Antibody Variants Against Aminoglycoside Phosphotransferase

The target is aminoglycoside phosphotransferase: MATRNSPSVDDAAVELPPAIPLDVPRLTRLSWELGSRVLEDEAARLQSTWEDTETPWKLSIFRATDATVVLKVRTPVGRERFYGAAELDLEAAVATLETAPSWRRVD

The starting antibody Fv has a heavy chain (HC) and a light chain (LC), each numbered sequentially: VH: EVQLVQSGAEVKKPGSSVKVSCKASGGTLRDYTISWVRQAPGQGLEWMGGIVPIKDYTNYAQKFQGRVTITADESTSTAYMELSSLRSEDTAVYYCARYSTDLDSDEPDSWGQGTLVTVSS VL: NFMLTQPHSVSESPGKTVTISCTRSSGNIAEYYVYWYQQRPGSAPTTVIYRNTNRASGVPDRFSGSIDSSSNSASLTISGLKTEDEADYYCQSSEGGTILYVFGGGTKLTVL

The predicted pose of the binder on its target:
């Protein structure tokens, strides 16, 4: 019993691309098809959009449910990648994005 | 259009410091990246450092770390670059440049007219 | 840190096209914005191209910027070359996520 209520930390854990200054634990990589479908759902709500002044990376954060968010990352070659996370994990991590010198909220 | 107006030319002795100002006339510095660049006679452009006032962030090129200090006074829309422990090889024209952080804007960067700093014994 | 390498000089006749290259030593050039500057003797630099391909206000459409991931380089192309294009040209890029800029060594364009 005692394990430390193991956080589901995966040693091959999903991480955002290094160019994104946001370190959110317990990410799930979503397929393009699933991520796109979640964002087509009218319940999904854009919370913020972020861009880098020095690179063509773009990040959009959507609230998918009361407890979950979807992160949409646009790469320099125009591809979209989607990640799921808990809203509380995002809230704990968002300060890094807010303080990043070259990143700006643009919505 | 904004104009970046820099302080006038200076003649300095080795070992002293110089502080160059860069005032944004007709604009602001707060939500911009302000970059300092120098050019020695006959040489290329060399980045010294930059400041992002709205982020309270400053960074310097490794070559100048420890000798350069870049600051901004948002109330006067003026940025400053101070270079200490001057040597003859610091003789150069010093430029400030202002870069837009609005990625949907067509606004290009703006450059100051340059400030000649001559270091001679 | 990285370096940006430009040819020291290029020359071409009026009316022709010249391309000035800017090769990045590490990191993928397509992942970072590239700026191009023109500097005439005795003058401050002025922006020609910002964020890879955008012409600054007042810059003729015969100036264009491009990125080539396979050679890890950016290029400034000037078509319909005019004698007033004779100047030094510098590229600039960054590391992203922070403010850290690097200039290329500069290219002297001569219009013969």
């Amino acid at each position: 019993m005692a394990t430390r209520n193991s956080p589901s930390v995966d040693d091959a854990a999903v991480e955002l691309p290094p160019a994104i200054p946001l370190d959110v634990p317990r990410l799930t990589r979503l397929s393009w098809e699933l991520g796109s479908r979640v964002l087509e759902d009218e319940a999904a709500r854009l919370q913020s959009t972020w861009e880098d002044t020095e690179t063509p990376w773009k990040l959009s954060i959507f609230r998918a449910t009361d407890a979950t968010v979807v992160l949409k990352v646009r790469t320099p070659v125009g591809r979209e990648r989607f990640y799921g996370a808990a809203e509380l994990d995002l809230e704990a991590a968002v300060a890094t994005l807010e303080t990043a010198p070259s990143w700006r909220r643009v919505d | 259009e904004v104009q970046l107006v820099q302080s006038g030319a200076e003649v300095k002795k080795p070992g002293s410091s110089v502080k160059v100002s860069c005032k944004a006339s007709g604009g602001t510095l707060r939500d911009y990246t302000i970059s300092w660049v120098r050019q020695a006679p006959g040489q290329g452009l060399e980045w010294m450092g930059g400041i992002v006032p709205i982020k309270d962030y400053t960074n310097y090129a490794q070559k100048f770390q420890g000798r350069v200090t870049i600051t901004a006074d948002e109330s006067t829309s003026t940025a400053y670059m101070e270079l200490s422990s001057l040597r003859s090889e610091d003789t150069a024209v010093y430029y400030c440049a202002r870069y837009s952080t609005d990625l949907d804007s067509d606004e290009p960067d703006s450059w100051g007219q340059g400030t000649l700093v001559t270091v001679s014994s | 840190n990285f370096m940006l390498t430009q040819p020291h000089s290029v020359s071409e006749s009026p009316g022709k096209t010249v391309t000035i290259s800017c090769t990045r030593s590490s990191g993928n050039i397509a992942e970072y914005y590239v700026y191009w500057y023109q500097q005439r003797p005795g003058s401050a630099p002025t922006t020609v191209i910002y964020r890879n391909t955008n012409r600054a206000s007042g810059v003729p459409d015969r100036f264009s910027g491009s990125i080539d991931s396979s050679s890890n380089s950016a290029s400034l192309t000037i078509s319909g070359l005019k004698t007033e294009d004779e100047a030094d040209y510098y590229c600039q890029s960054s590391e992203g996520g922070t403010i850290l800029y690097v200039f290329g060594g500069g290219t002297k364009l001569t219009v013969l």

All structures and outcomes here are computed rather than measured, so real binding may differ.

The first round changes HC Tyr99 to Arg in CDR-H3, which is predicted to boost binding greatly. The tyrosine has no stable contact with the target, whereas the long, positively charged arginine forms a salt bridge with target Glu54. This pairing probably accounts for the gain, although a few contacts elsewhere also change. The variant becomes the parent, the design on which further replacements are made and judged.

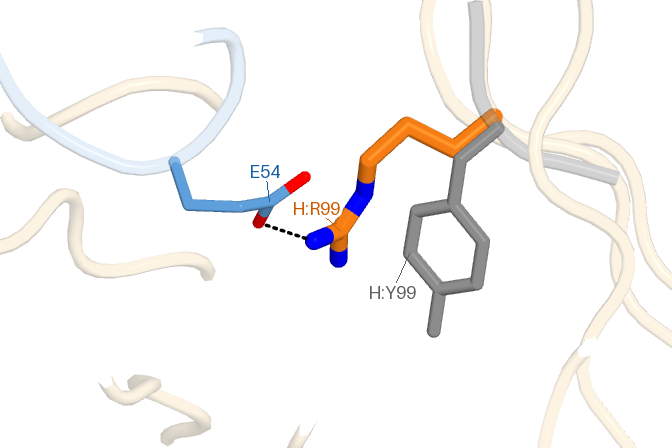
HC Tyr99 to Arg beside target Glu54, with the old side chain gray, the new one orange and the target blue. Each close-up shows one of several predicted models, with close polar atoms joined by dashes; some don't hold up in repeat predictions, and the text doesn't count them.

Round two changes HC Thr101 to Arg, also in CDR-H3, and is expected to enhance affinity. Threonine rests against target Thr53 and Arg104 and hydrogen bonds to the latter. Arginine keeps the Thr53 contact, bonds to Arg104 through its own backbone, and adds a hydrogen bond to the backbone of target Pro101. Its longer reach may outweigh the loss of hydrogen bonds from LC Gly97 and Thr98. This variant is the new parent.

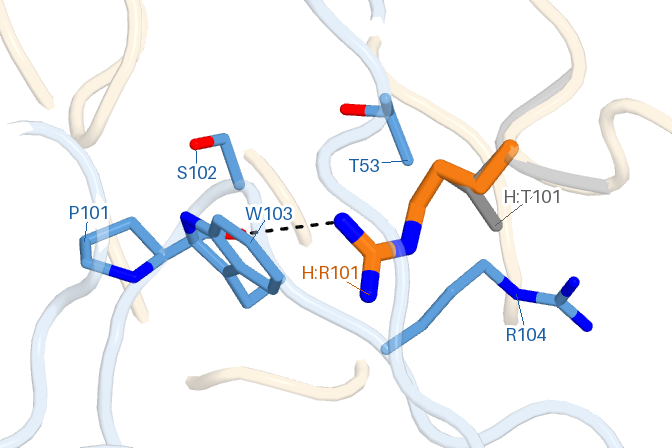
HC Thr101 to Arg with target Thr53, Pro101 and Arg104.

In round three, HC Asp31 to Thr in CDR-H1 leaves predicted binding about the same. Aspartate forms a salt bridge with target Arg104, while threonine makes no lasting contact. The bridge may be dispensable because HC Asp102 also pairs with that arginine. The parent is kept.

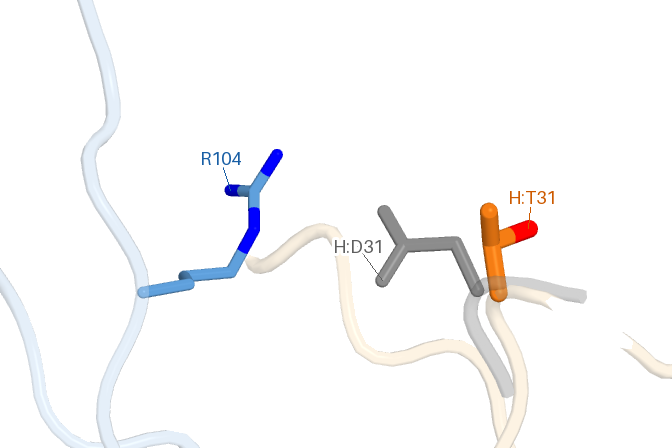
HC Asp31 to Thr near target Arg104.

Round four takes LC Gly96 to Asp in CDR-L3, and the variant ranks lower. Glycine only grazes target Asp52, Glu54, Thr55 and Ser102. Aspartate finds no stable partner, the antibody shifts on the target, and LC Gly97 loses its hydrogen bond to target Ser102. There is probably little room here for a side chain, particularly an acidic one near other acids. Glycine stays.

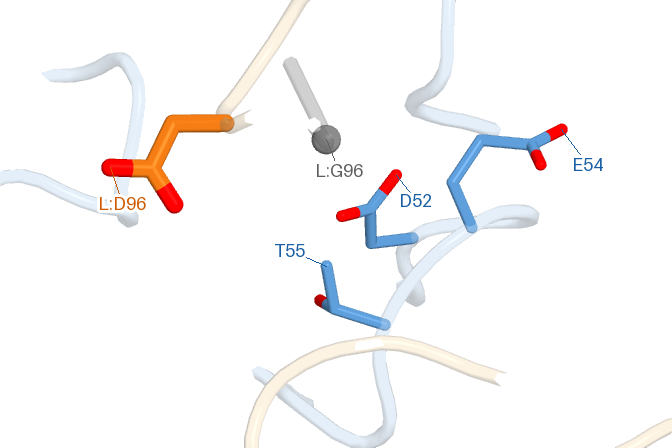
LC Gly96 to Asp with target Asp52, Glu54 and Thr55.

For round five, HC Leu103 to Asn in CDR-H3, expected affinity is essentially unchanged. Leucine lies against target Glu51 and Thr53. Asparagine gives up Thr53 but still touches Glu51, bonds to it through its own backbone, and hydrogen bonds to the backbone of target Asp52. Meanwhile HC Asp102 comes close to the like-charged Glu51, so gains and costs may cancel. The replacement is not carried forward.

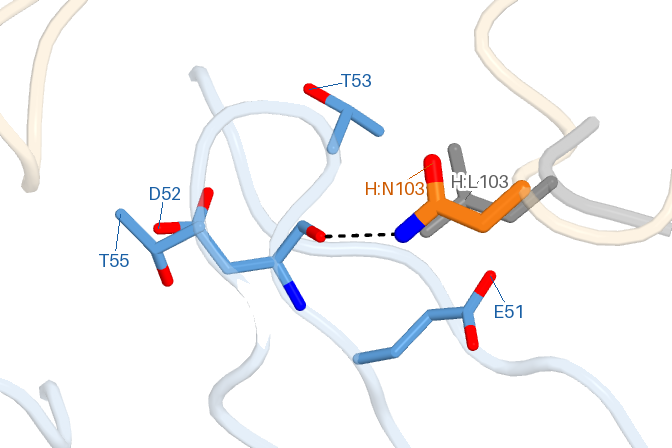
HC Leu103 to Asn with target Glu51, Asp52, Thr53 and Thr55.

Round six, HC Leu103 to Tyr, is predicted to diminish binding. Tyrosine contacts target Glu51 and makes a backbone hydrogen bond to it, but loses leucine's contact with target Thr53. Asparagine loses that contact too, so the difference may lie in the ring's bulk or the lack of a compensating bond to target Asp52. Leucine remains.

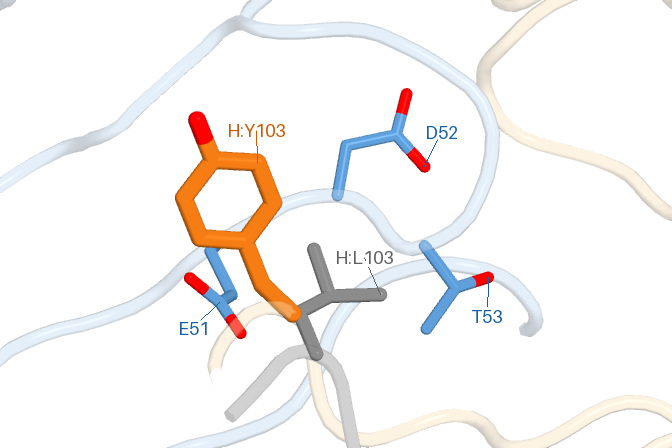
HC Leu103 to Tyr with target Glu51, Asp52 and Thr53.

In round seven, LC Ile99 to Leu in CDR-L3 ranks about level with the parent. Both isomers sit against target Glu54 and Ser102. Leucine also reaches target Pro101, and HC Lys55 gains contact with target Ala100, but LC Gly97 loses its bond to Ser102. The trade appears even, and the parent stands.

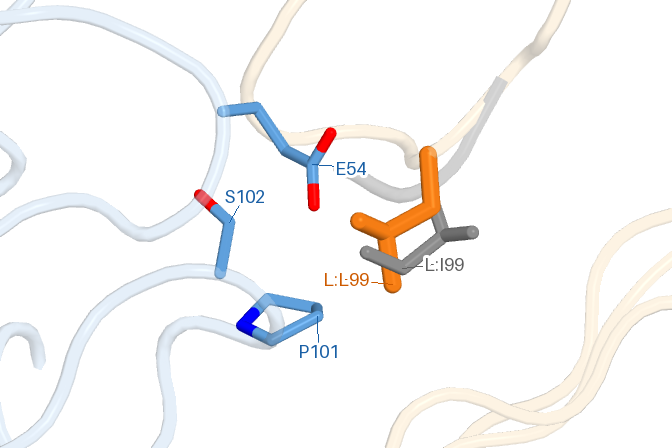
LC Ile99 to Leu with target Glu54, Pro101 and Ser102.

Round eight changes LC Tyr33 to Phe in CDR-L1, with little effect on predicted affinity. Either ring lies along target Thr53, Glu54, Thr55 and Pro56, and the hydrogen bond between this residue's backbone and that of Glu54 persists. The hydroxyl group therefore seems to contribute little. Tyrosine is retained.

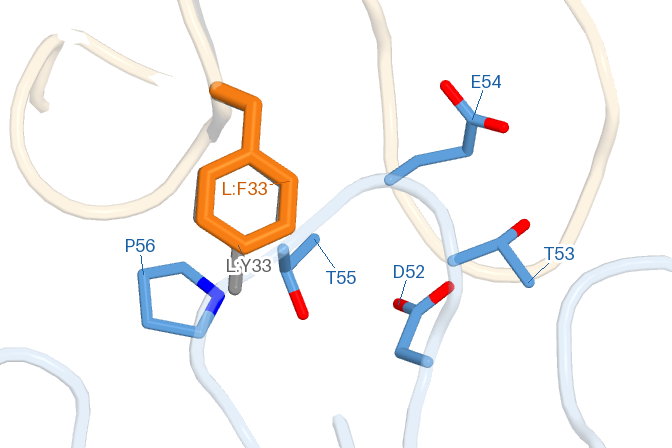
LC Tyr33 to Phe alongside target Asp52 through Pro56.

In round nine, HC Arg99 to Glu is expected to reduce affinity sharply. The salt bridge with target Glu54 gives way to a close approach between negative charges. Turning attraction into repulsion is the likely reason for so large a drop, and the replacement is discarded.

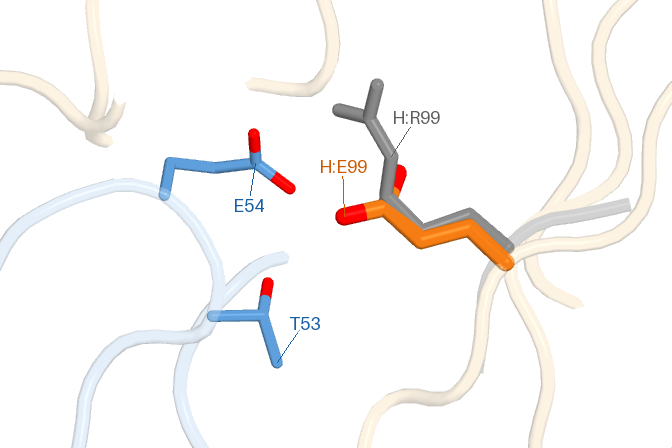
HC Arg99 to Glu with target Thr53 and Glu54.

Round ten takes HC Arg99 to Pro, which ranks lower than the parent. Proline has no persistent target contact, so the bridge to target Glu54 disappears, although LC Ser94 now hydrogen bonds to that glutamate. HC Arg101 also loses its bonds to target Pro101 and Arg104, and HC Asp31 loses its salt bridge. Proline's constrained backbone may disturb the loop in addition to removing the charge. Arginine stays.

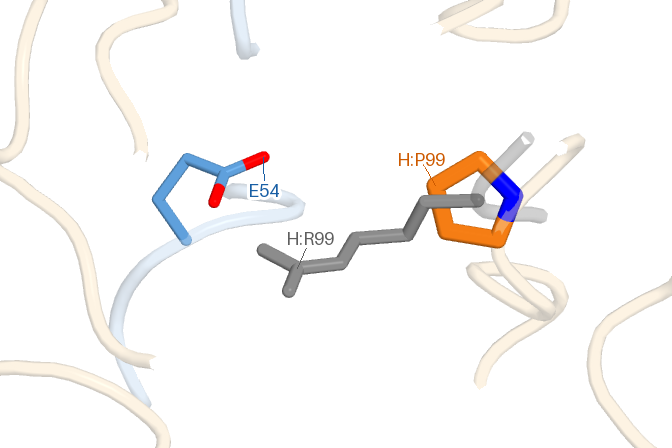
HC Arg99 to Pro beside target Glu54.

Round eleven, HC Asp56 to Asn in CDR-H2, makes no appreciable difference to predicted binding. Neither residue engages the target consistently, which probably explains why removing the charge matters so little. The parent is unchanged.

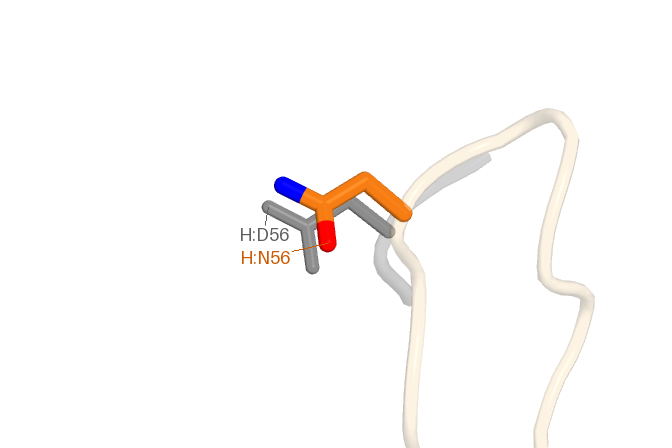
HC Asp56 to Asn, with no target residue near enough to show.

In round twelve, LC Ser94 to Asn in CDR-L3 ranks much as the parent does. Serine only brushes target Glu54, whereas the longer asparagine settles against it and hydrogen bonds to its backbone. Loss of the bond between LC Gly97 and target Ser102 may offset this gain. Serine is kept.

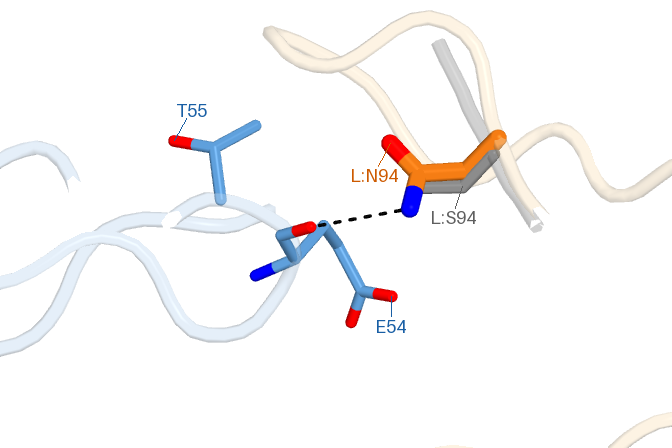
LC Ser94 to Asn with target Glu54 and Thr55.

Round thirteen changes LC Tyr32 to Arg in CDR-L1, and expected affinity holds roughly steady. Tyrosine rests on target Thr55, while arginine merely skims target Glu54, Thr55 and Pro56. HC Lys55 gains contact with target Ala100, but the LC Gly97 hydrogen bond and the HC Arg99 salt bridge both disappear. Given that bridge's apparent value in other rounds, the contacts do not explain this result. The parent is retained.

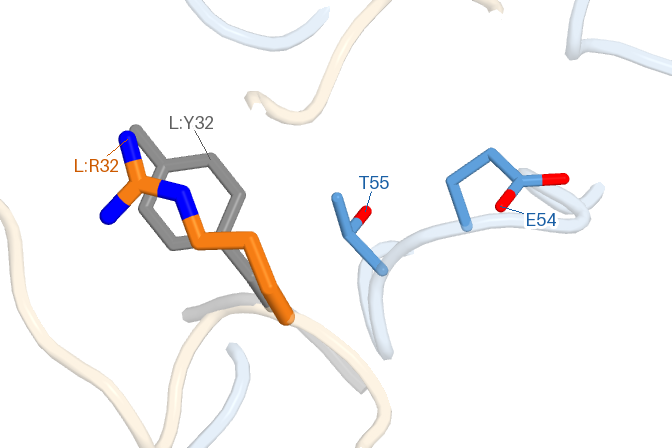
LC Tyr32 to Arg with target Glu54 and Thr55.

In round fourteen, LC Ser94 to Thr is predicted to leave binding much as it is. Threonine, with its extra methyl group, turns a glancing touch on target Glu54 into closer packing, apparently too small a change to matter. It is not adopted.

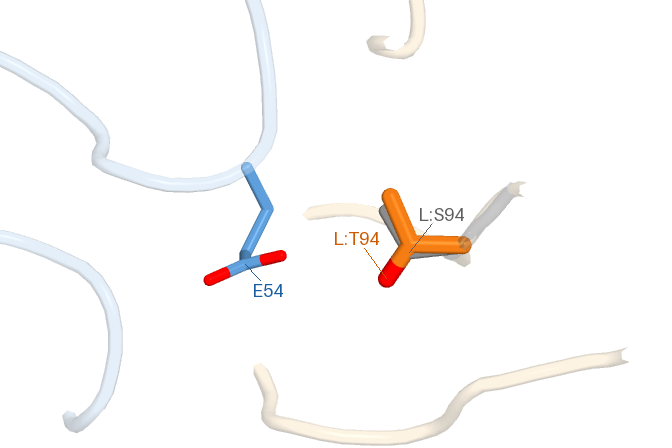
LC Ser94 to Thr beside target Glu54.

Round fifteen, LC Gly97 to His in CDR-L3, ranks on a par with the parent. Histidine preserves glycine's backbone hydrogen bond to target Ser102, adds one between the two backbones, and touches target Pro21. This position seems to have room for a side chain, though the added contacts bring no evident benefit. Glycine remains.

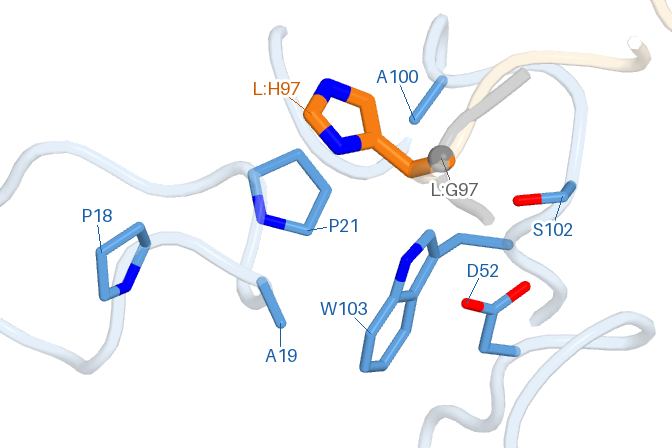
LC Gly97 to His among target residues including Pro21, Asp52 and Ser102.

Round sixteen changes HC Tyr57 to Met in CDR-H2, with no clear change in expected affinity. Methionine keeps tyrosine's contact with target Pro101 and also reaches target Thr99, while LC Gly97 and Thr98 gain contacts. A flexible nonpolar chain seems to cover the proline about as well as a ring does. The parent stands.

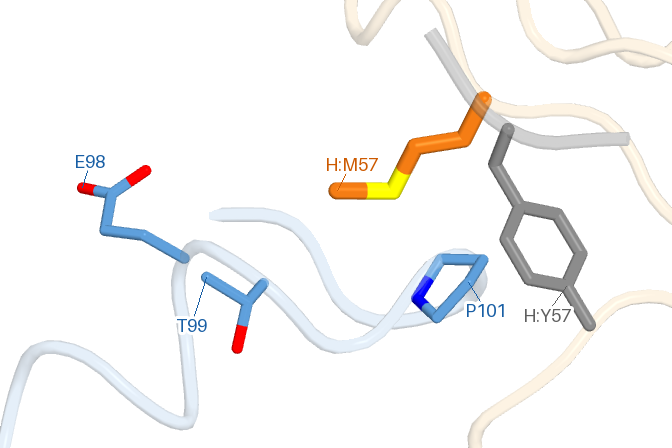
HC Tyr57 to Met with target Glu98, Thr99 and Pro101.

The best design overall carries HC Tyr99 to Arg and HC Thr101 to Arg. It ranks far higher than the start, and its interface is predicted with confidence. Its sequence is: VH: EVQLVQSGAEVKKPGSSVKVSCKASGGTLRDYTISWVRQAPGQGLEWMGGIVPIKDYTNYAQKFQGRVTITADESTSTAYMELSSLRSEDTAVYYCARRSRDLDSDEPDSWGQGTLVTVSS VL: NFMLTQPHSVSESPGKTVTISCTRSSGNIAEYYVYWYQQRPGSAPTTVIYRNTNRASGVPDRFSGSIDSSSNSASLTISGLKTEDEADYYCQSSEGGTILYVFGGGTKLTVL

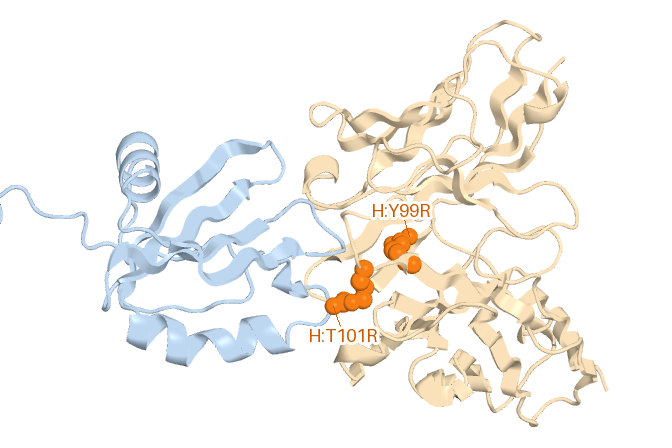
The final complex, with the target pale blue, the antibody pale orange and the side chains that differ from the start as orange spheres.

Against this target, the predictions favor above all a positive side chain at HC position 99 to pair with target Glu54, a residue also held by LC Tyr33, Ile99 and Tyr101. They also favor arginine at HC position 101, where it spans target Thr53 and the backbone of target Pro101. HC Lys55 bonds to the target backbone at Glu98, Ala100 and Trp103, and HC Asp102 pairs with target Arg104, though neither of these antibody residues, nor LC Tyr101, is tested by replacement.

The surrounding positions allow more choice: tyrosine or phenylalanine at LC 33, isoleucine or leucine at LC 99, a small polar residue at LC 94, tyrosine or methionine at HC 57, and leucine or asparagine at HC 103. Extra contacts there do not by themselves raise predicted affinity. The predictions disfavor acidic residues near target Glu54, at HC 99 or in place of LC Gly96, as well as proline at HC 99 and tyrosine at HC 103.